Mutating a minibinder against a bacterial response regulator

The target is a bacterial response regulator, with the sequence: MGAKRILVIEDDRRLQDLLHQYLGTFGYEVKTVGHAQEGLNLLEAFAPALIILDLMLPDIDGFEACREIRRRGATPIIMLTARVDVADRVAGLEIGADDYVSKPFEPRELVARIQAVLRRGEGALTQPAEAVLSFGRLRVDTAAREAFLDGVPLGLTTSEFEALSLLARNAGRVLDRDALLRALRGLESDVYNRSIDIAMSRLRQKLGDDAKAPAFIKTVRGAGYVFIAKADAHA

The starting binder has the sequence: SDEREERIRRLEQELEDAERFRDQYRRKVEMAERRLRRMRRSGRATKQEREIMRYFLGEARRQYKIWSDEVEETEEELEEARQ

Here is the predicted structure of the unmutated complex.
Amino acid sequence: MGAKRILVIEDDRRLQDLLHQYLGTFGYEVKTVGHAQEGLNLLEAFAPALIILDLMLPDIDGFEACREIRRRGATPIIMLTARVDVADRVAGLEIGADDYVSKPFEPRELVARIQAVLRRGEGALTQPAEAVLSFGRLRVDTAAREAFLDGVPLGLTTSEFEALSLLARNAGRVLDRDALLRALRGLESDVYNRSIDIAMSRLRQKLGDDAKAPAFIKTVRGAGYVFIAKADAHA
Amino acid sequence: SDEREERIRRLEQELEDAERFRDQYRRKVEMAERRLRRMRRSGRATKQEREIMRYFLGEARRQYKIWSDEVEETEEELEEARQ
């Protein structure tokens, strides 16, 4: 049970030093880098539990850096942004960021968001007795926190896996947007209130599901979302 | 000419954008100043927390200056193009 590792990708050396020192006072092991490529090169060796990613980097667009990190794994990402436009915040969530923080931020707010994101990942490790849910081509391994379609890993983010798991455990039950928000507690940010539909769209895309003729996730207009796939029979 | 009119329209859009960013950073400066004053009065903020807020105030002031200068420069270019 070592200290949780945080990778900070931020080009301003002064802010790097301030965050390194501040987050260290909370017991985190922090490594800072000034370029997105350096951060990408460290993902395997440093194996951070969470990544803080500035949008404004000198080498790679921060959104593209976020996409590249997501292609390599499901490590949680909090984006730091000077942008105030709601469209930019929604764009960050569309590319798979787990949360974002607008600059200037209250320092304790950043810590609270780190703790919330890390808590969501840990909560999934306390699984019910039946760890694998099977629905034909789809297998959801709740202990390993992975989903497979035709044996191929789907590469879900933490929030996408939580949503799939919640829906699959409640197959046949329509969950309204408020119920989804309450159950996915770590996603209660003001941006997430508008992002349930986006999260479902991303999940459908990864499942190869068609909203017009769904095999897995059906939208019930005016009511919410429901998982409709039939669970495999047990012998 | 059509080139002159197109340049004027481009400059008008650039001015509107620069004014929007200047106003956004003005608000960020005001917010950071207010937060830093509260941190100083309350005594609950750590030195590190105050230093982070001072960093953000400095960055917001720098950006406000940049966009304020851009507004002035664009206004001058627009005046020249309209002559």

All structures and mutation effects described here come from computation, not from experiment.

Problem 1. What does Q48I/A60F do to the starting binder?

Solution. The pair is predicted to be beneficial and becomes the incumbent, the design on which further mutations are made. On binder helix 2, Gln48 touches only target Tyr22, whereas Ile48 also reaches Leu18 and Gln21. Ala60 has no stable contact, but Phe60 rests against target Ala82, Lys103 and Pro104. Both probably bury more nonpolar surface, though their contributions cannot be separated.

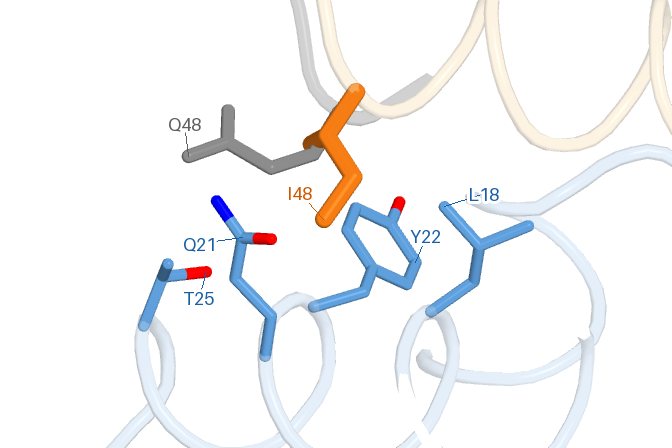
Q48I beside target Leu18, Gln21 and Tyr22, with the old side chain gray, the new one orange and target residues blue. Here and below, any dashes link polar atoms that lie close in one sampled model; the text follows the consensus of the predictions, so the two can differ.

Problem 2. How does Q24Y/Y55A compare with the incumbent?

Solution. It is predicted to be neutral and is not kept. On binder helix 1, Gln24 grazes target Val84, while Tyr24 lies along Ala82, Arg83 and Val84 and hydrogen-bonds to the Ala82 backbone. Binder Tyr55 hydrogen-bonds to target Asp12 and covers Arg14, Leu15 and Leu18, of which Ala55 retains only Arg14. Gain and loss may cancel.

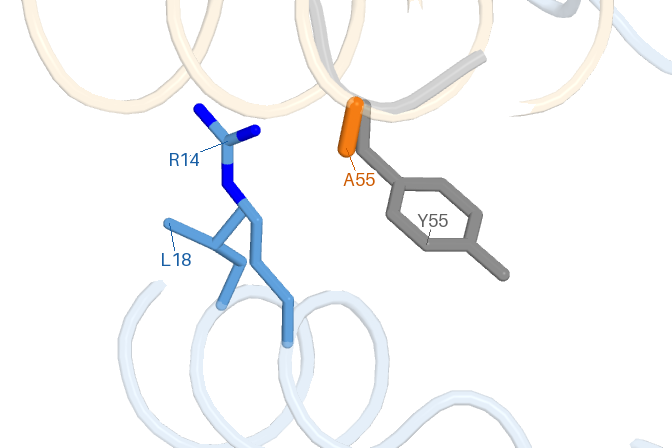
Y55A near target Arg14 and Leu18, with the old binder overlaid on the new pose.

Problem 3. What follows from E49S/F56I?

Solution. It ranks far worse, and the binder can no longer be placed reliably. In the incumbent, Glu49 hydrogen-bonds to target Tyr22 and forms a salt bridge with Arg108, while binder Phe56 sits against target Lys103, Pro104 and Phe105. The smaller replacements plausibly weaken two anchors at once.

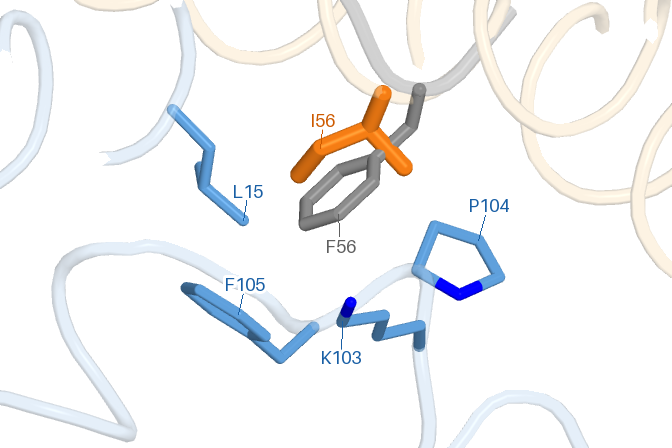
F56I laid onto the earlier pose, among target Leu15, Lys103, Pro104 and Phe105.

Problem 4. How does K28Y/M39N fare on helix 1?

Solution. It scores below the incumbent. Binder Lys28 contacts target Ala82 and hydrogen-bonds to the Lys103 backbone, whereas Tyr28 meets Val84 in a shifted pose. Binder residue 39 makes only glancing contact either way. Losing the lysine's hydrogen bond may matter, but this round does not isolate it.

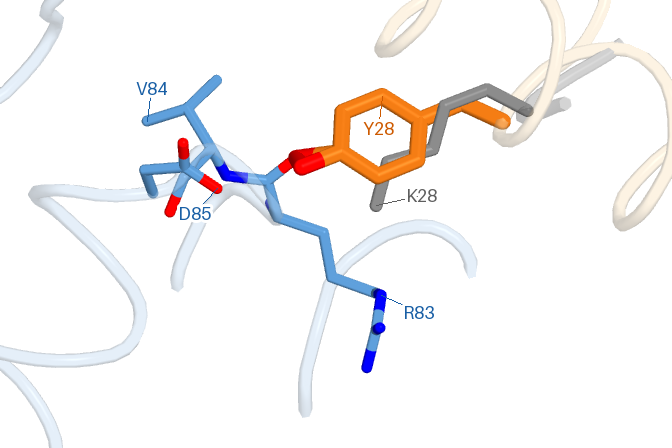
K28Y near target Arg83, Val84 and Asp85, with the old binder overlaid on the new pose.

Problem 5. What is the effect of M53F?

Solution. It is predicted to be deleterious. On binder helix 2, Met53 only brushes the target, while Phe53 presses against its Phe105, Glu106 and Pro107. The pose shifts, and binder Lys28 loses its bond to target Lys103. The rigid ring seems to gain local contact at the expense of the wider fit.

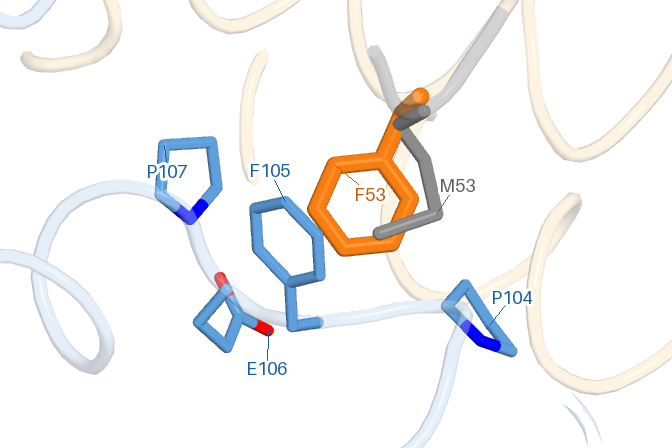
M53F beside target Pro104 through Pro107, with the old binder overlaid on the new pose.

Problem 6. Where does F56L rank?

Solution. It ranks worse than the incumbent. Binder Leu56 keeps the contacts of Phe56 with target Pro104 and Phe105 but loses Lys103. Leucine is also hydrophobic, so the ring's size and flat face probably matter against this loop.

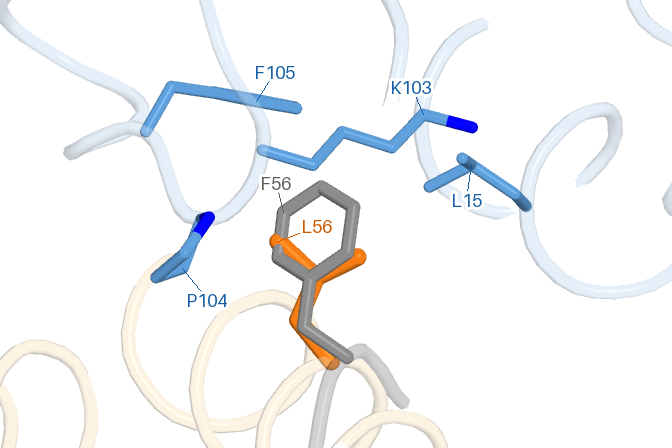
F56L among target Leu15, Lys103, Pro104 and Phe105.

Problem 7. What happens with Q24W/Y55T?

Solution. The pair is predicted to be damaging. Binder Trp24 extends a faint contact with target Val84 to cover Ala82 and Arg83 too, but lacks the hydrogen bond of Tyr24. Binder Thr55 holds target Arg14 and Leu15 while giving up Asp12 and Leu18. Unlike in round 2, the gain apparently fails to offset the loss.

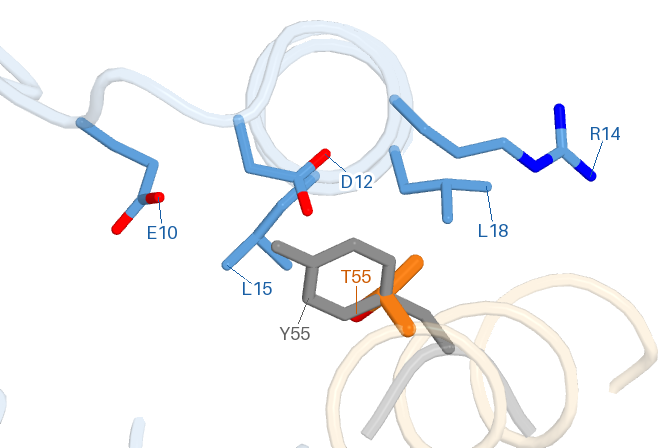
Y55T beside target Asp12, Arg14, Leu15 and Leu18.

Problem 8. What does Y55D do alone?

Solution. It scores below the incumbent. The binder adopts a different pose, in which Asp55 has no lasting target contact. Aspartate removes the ring that covers target Leu15 and Leu18, and its charge may be repelled by Asp12, the tyrosine's hydrogen-bond partner.

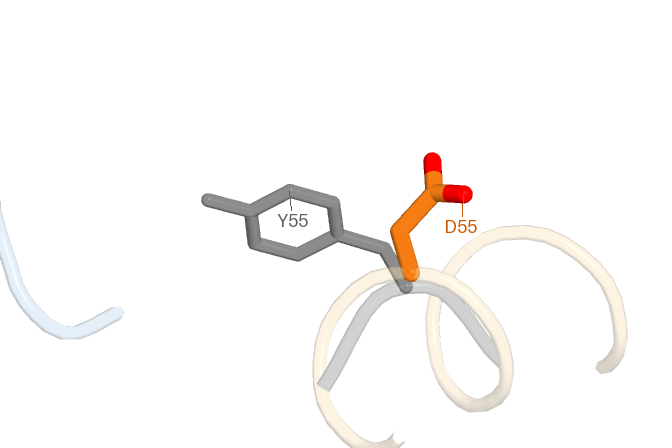
Y55D, with the old binder overlaid on the new pose and no target residue near enough to draw.

Problem 9. How does the binder respond to K28I/F56I?

Solution. The variant ranks far worse. Binder Ile28 touches target Pro104, but its side chain cannot hydrogen-bond to Lys103 as the lysine does, and binder Ile56 also loses Lys103. The pose shifts, and binder Arg35 loses its salt bridge to target Glu106. Both mutations may loosen the hold on the same loop.

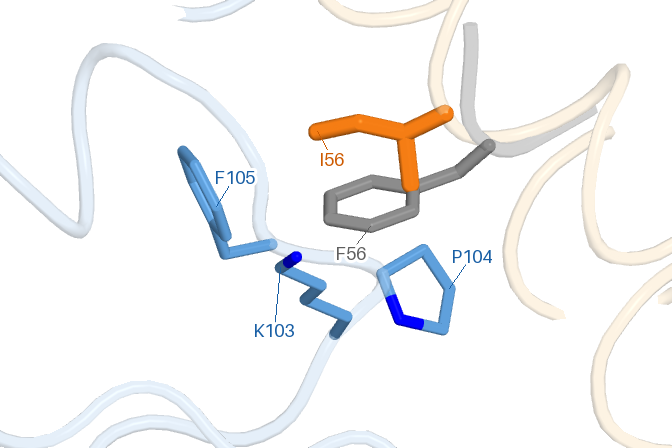
F56I beside target Lys103, Pro104 and Phe105, with the old binder overlaid on the new pose.

Problem 10. What comes of I52W?

Solution. It is predicted to be strongly deleterious, and no dependable pose emerges. On binder helix 2, Ile52 nestles among target Leu18, Tyr22 and Pro107. Tryptophan is probably too bulky for that space.

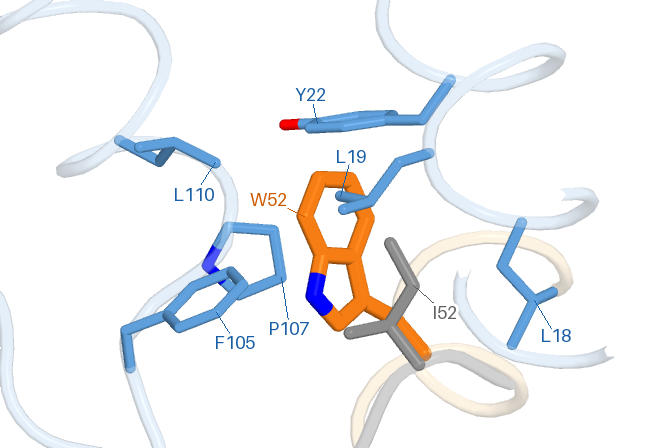
I52W laid onto the earlier pose, among target Leu18, Tyr22, Phe105 and Pro107.

Problem 11. How does Y55A/F60P perform?

Solution. It scores far below the incumbent. Binder Ala55 loses the bond to target Asp12 and only skims Leu15 and Leu18, while Pro60 keeps none of the contacts of Phe60. The binder's Arg35 salt bridge also disappears. Because Y55A is tolerated alongside Q24Y, suspicion falls on proline, which can distort a helix, though it is not tested alone.

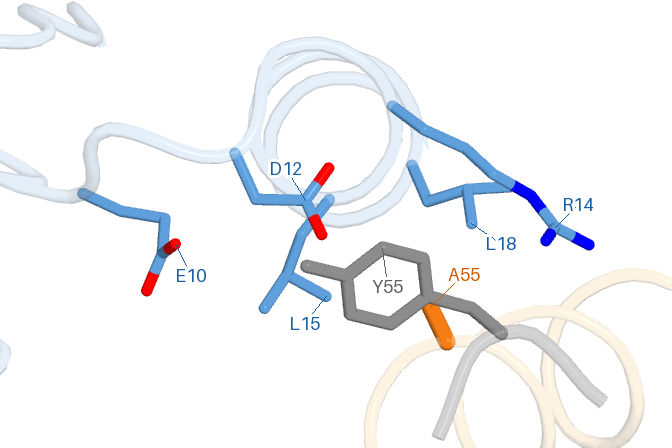
Y55A beside target Asp12, Arg14, Leu15 and Leu18.

Problem 12. What does M53E change?

Solution. It ranks worse. Of the light contacts of binder Met53, Glu53 retains only target Phe105. The pose moves, and binder Arg35 loses its hydrogen bond to the target Pro104 backbone. A carboxylate may be poorly suited to this largely nonpolar patch beside target Glu106.

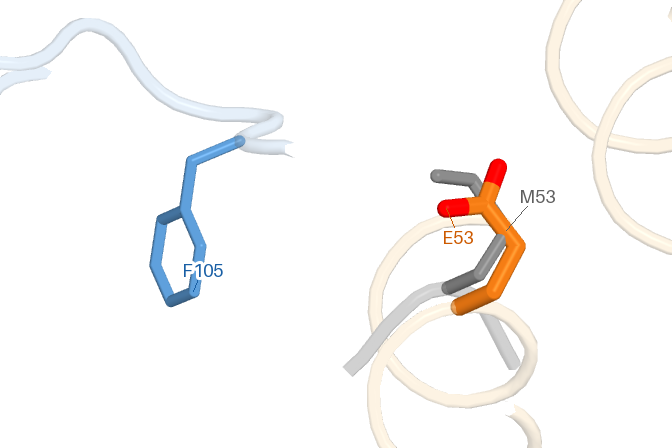
M53E near target Phe105, with the old binder overlaid on the new pose.

Problem 13. What is predicted for R35Y/F56D?

Solution. It is predicted to be severely damaging, leaving the binder's placement uncertain. Binder Tyr35 cannot reproduce the arginine's salt bridge to target Glu106, and Asp56 puts a charge where a ring meets target Pro104 and Phe105. Burying that charge is likely costly, but either mutation could contribute.

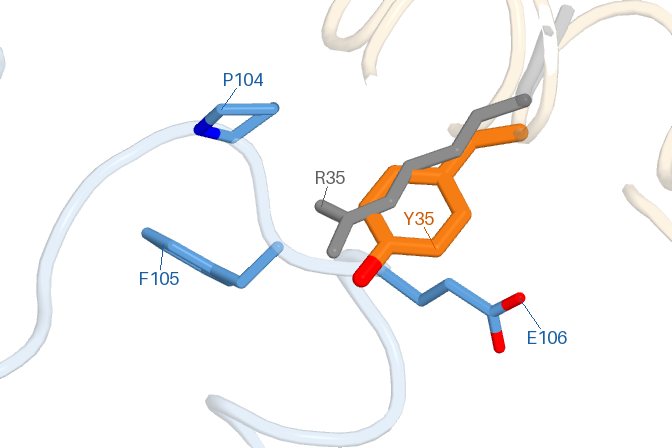
R35Y beside target Pro104, Phe105 and Glu106.

Problem 14. How does R35K fare?

Solution. It is predicted to be advantageous and gives the new incumbent. On binder helix 1, Lys35 lies against target Pro104 and Glu106 without the arginine's hydrogen bond or salt bridge, and binder Met53 gains contact with Glu106. The contacts do not readily explain the improvement, but those polar bonds appear dispensable.

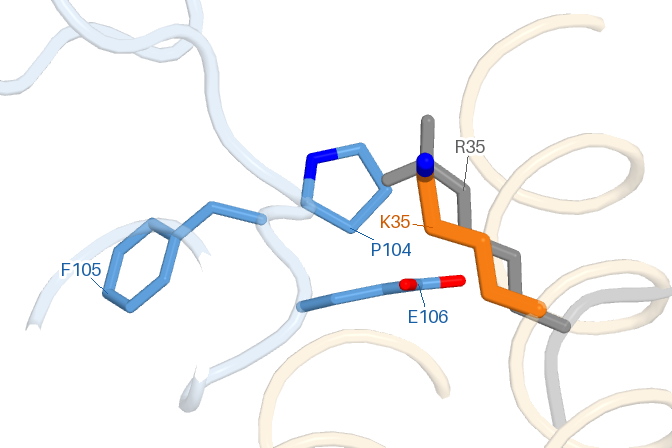
R35K beside target Pro104, Phe105 and Glu106.

Problem 15. What is the effect of E49D?

Solution. It scores below the incumbent. Binder Asp49 keeps the hydrogen bond to target Tyr22 but loses the Pro107 contact and the Arg108 salt bridge. The charge is unchanged, so glutamate's extra reach seems to be what counts.

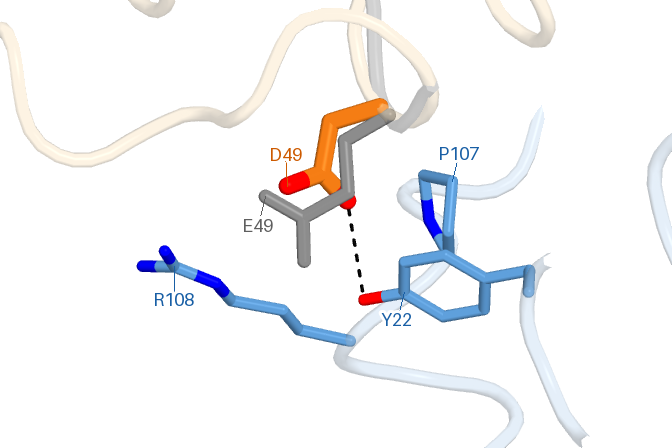
E49D among target Tyr22, Pro107 and Arg108.

Problem 16. Where does K35I/Y55H rank?

Solution. It ranks better and becomes the incumbent. Binder Ile35 keeps target Glu106 but lets go of Pro104. Binder His55, another polar ring, preserves the tyrosine's bond to target Asp12 and its contacts with Arg14, Leu15 and Leu18. Elsewhere, binder Lys28 gains a hydrogen bond to the target Ala82 backbone and contact with Pro104, while binder Met53 trades Glu106 for Pro107. The binder may sit better overall, though neither mutation can be credited alone.

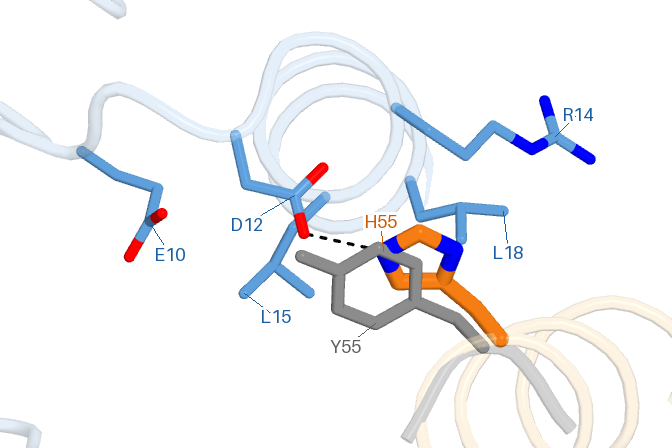
Y55H beside target Asp12, Arg14, Leu15 and Leu18.

Problem 17. What happens with A32L?

Solution. It is predicted to be deleterious. On binder helix 1, both Ala32 and Leu32 touch only target Pro104, but with leucine, binder Lys28 and Met39 stop packing against target Ala82 and Pro107, respectively. The larger side chain may prop the helix away.

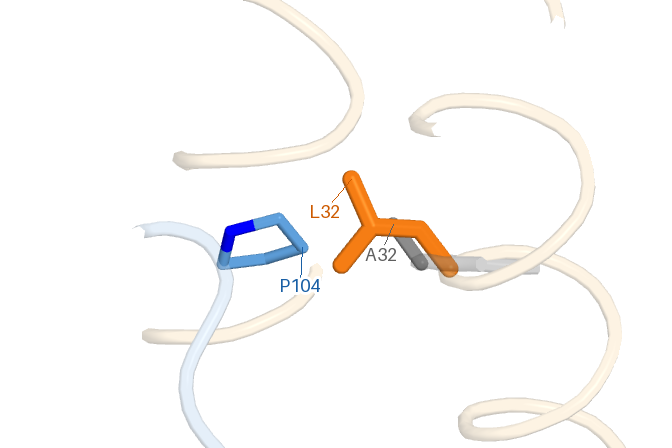
A32L against target Pro104.

Problem 18. How does M53Q/F56L compare with the incumbent?

Solution. It is predicted to be tolerated, ranking about level, so the incumbent stays. Binder Gln53 exchanges contact with target Pro107 for a hydrogen bond to the Phe105 backbone. Binder Leu56 keeps target Pro104 and Phe105 but loses Leu15 and Lys103. The new bond may offset the cost of F56L seen in round 6, although the incumbent has since changed.

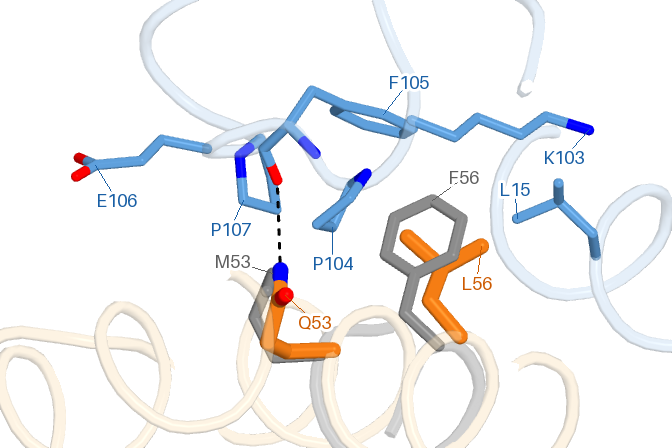
M53Q/F56L beside target Leu15 and Lys103 through Pro107.

The best design overall comes from round 16, carries R35I/Q48I/Y55H/A60F, and ranks far above the start with a confidently predicted interface. Its sequence is: SDEREERIRRLEQELEDAERFRDQYRRKVEMAERILRRMRRSGRATKIEREIMRHFLGEFRRQYKIWSDEVEETEEELEEARQ

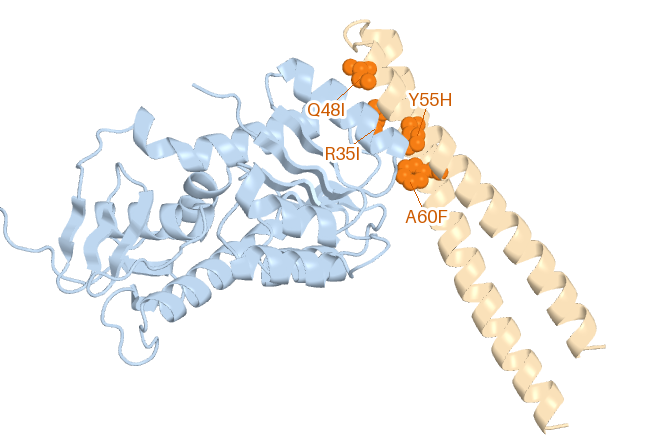
The final complex, with the target pale blue, the binder pale orange and side chains that differ from the start as orange spheres.

The predictions favor a binder whose helix 2 supplies well-fitted hydrophobic side chains: Ile48 and Ile52 against target Leu18 and Tyr22, and Phe56 and Phe60 against the target loop around Lys103 and Pro104. Alongside these, they favor a glutamate at binder position 49, long enough to reach target Tyr22 and Arg108, and a hydrogen-bonding ring at 55, histidine or tyrosine, facing target Asp12.

On helix 1, they favor Lys28 bonding to the target backbone at Ala82 and Lys103, and a small residue at 32. Binder position 35 accepts lysine or isoleucine, with Arg38 providing a salt bridge to target Glu106. The predictions argue against extra bulk at binder positions 32, 52 and 53, acidic residues at 53 and 55, and a shorter side chain at 49. From paired mutations only, they also caution against replacing Lys28, against isoleucine or aspartate at 56, and against proline at 60.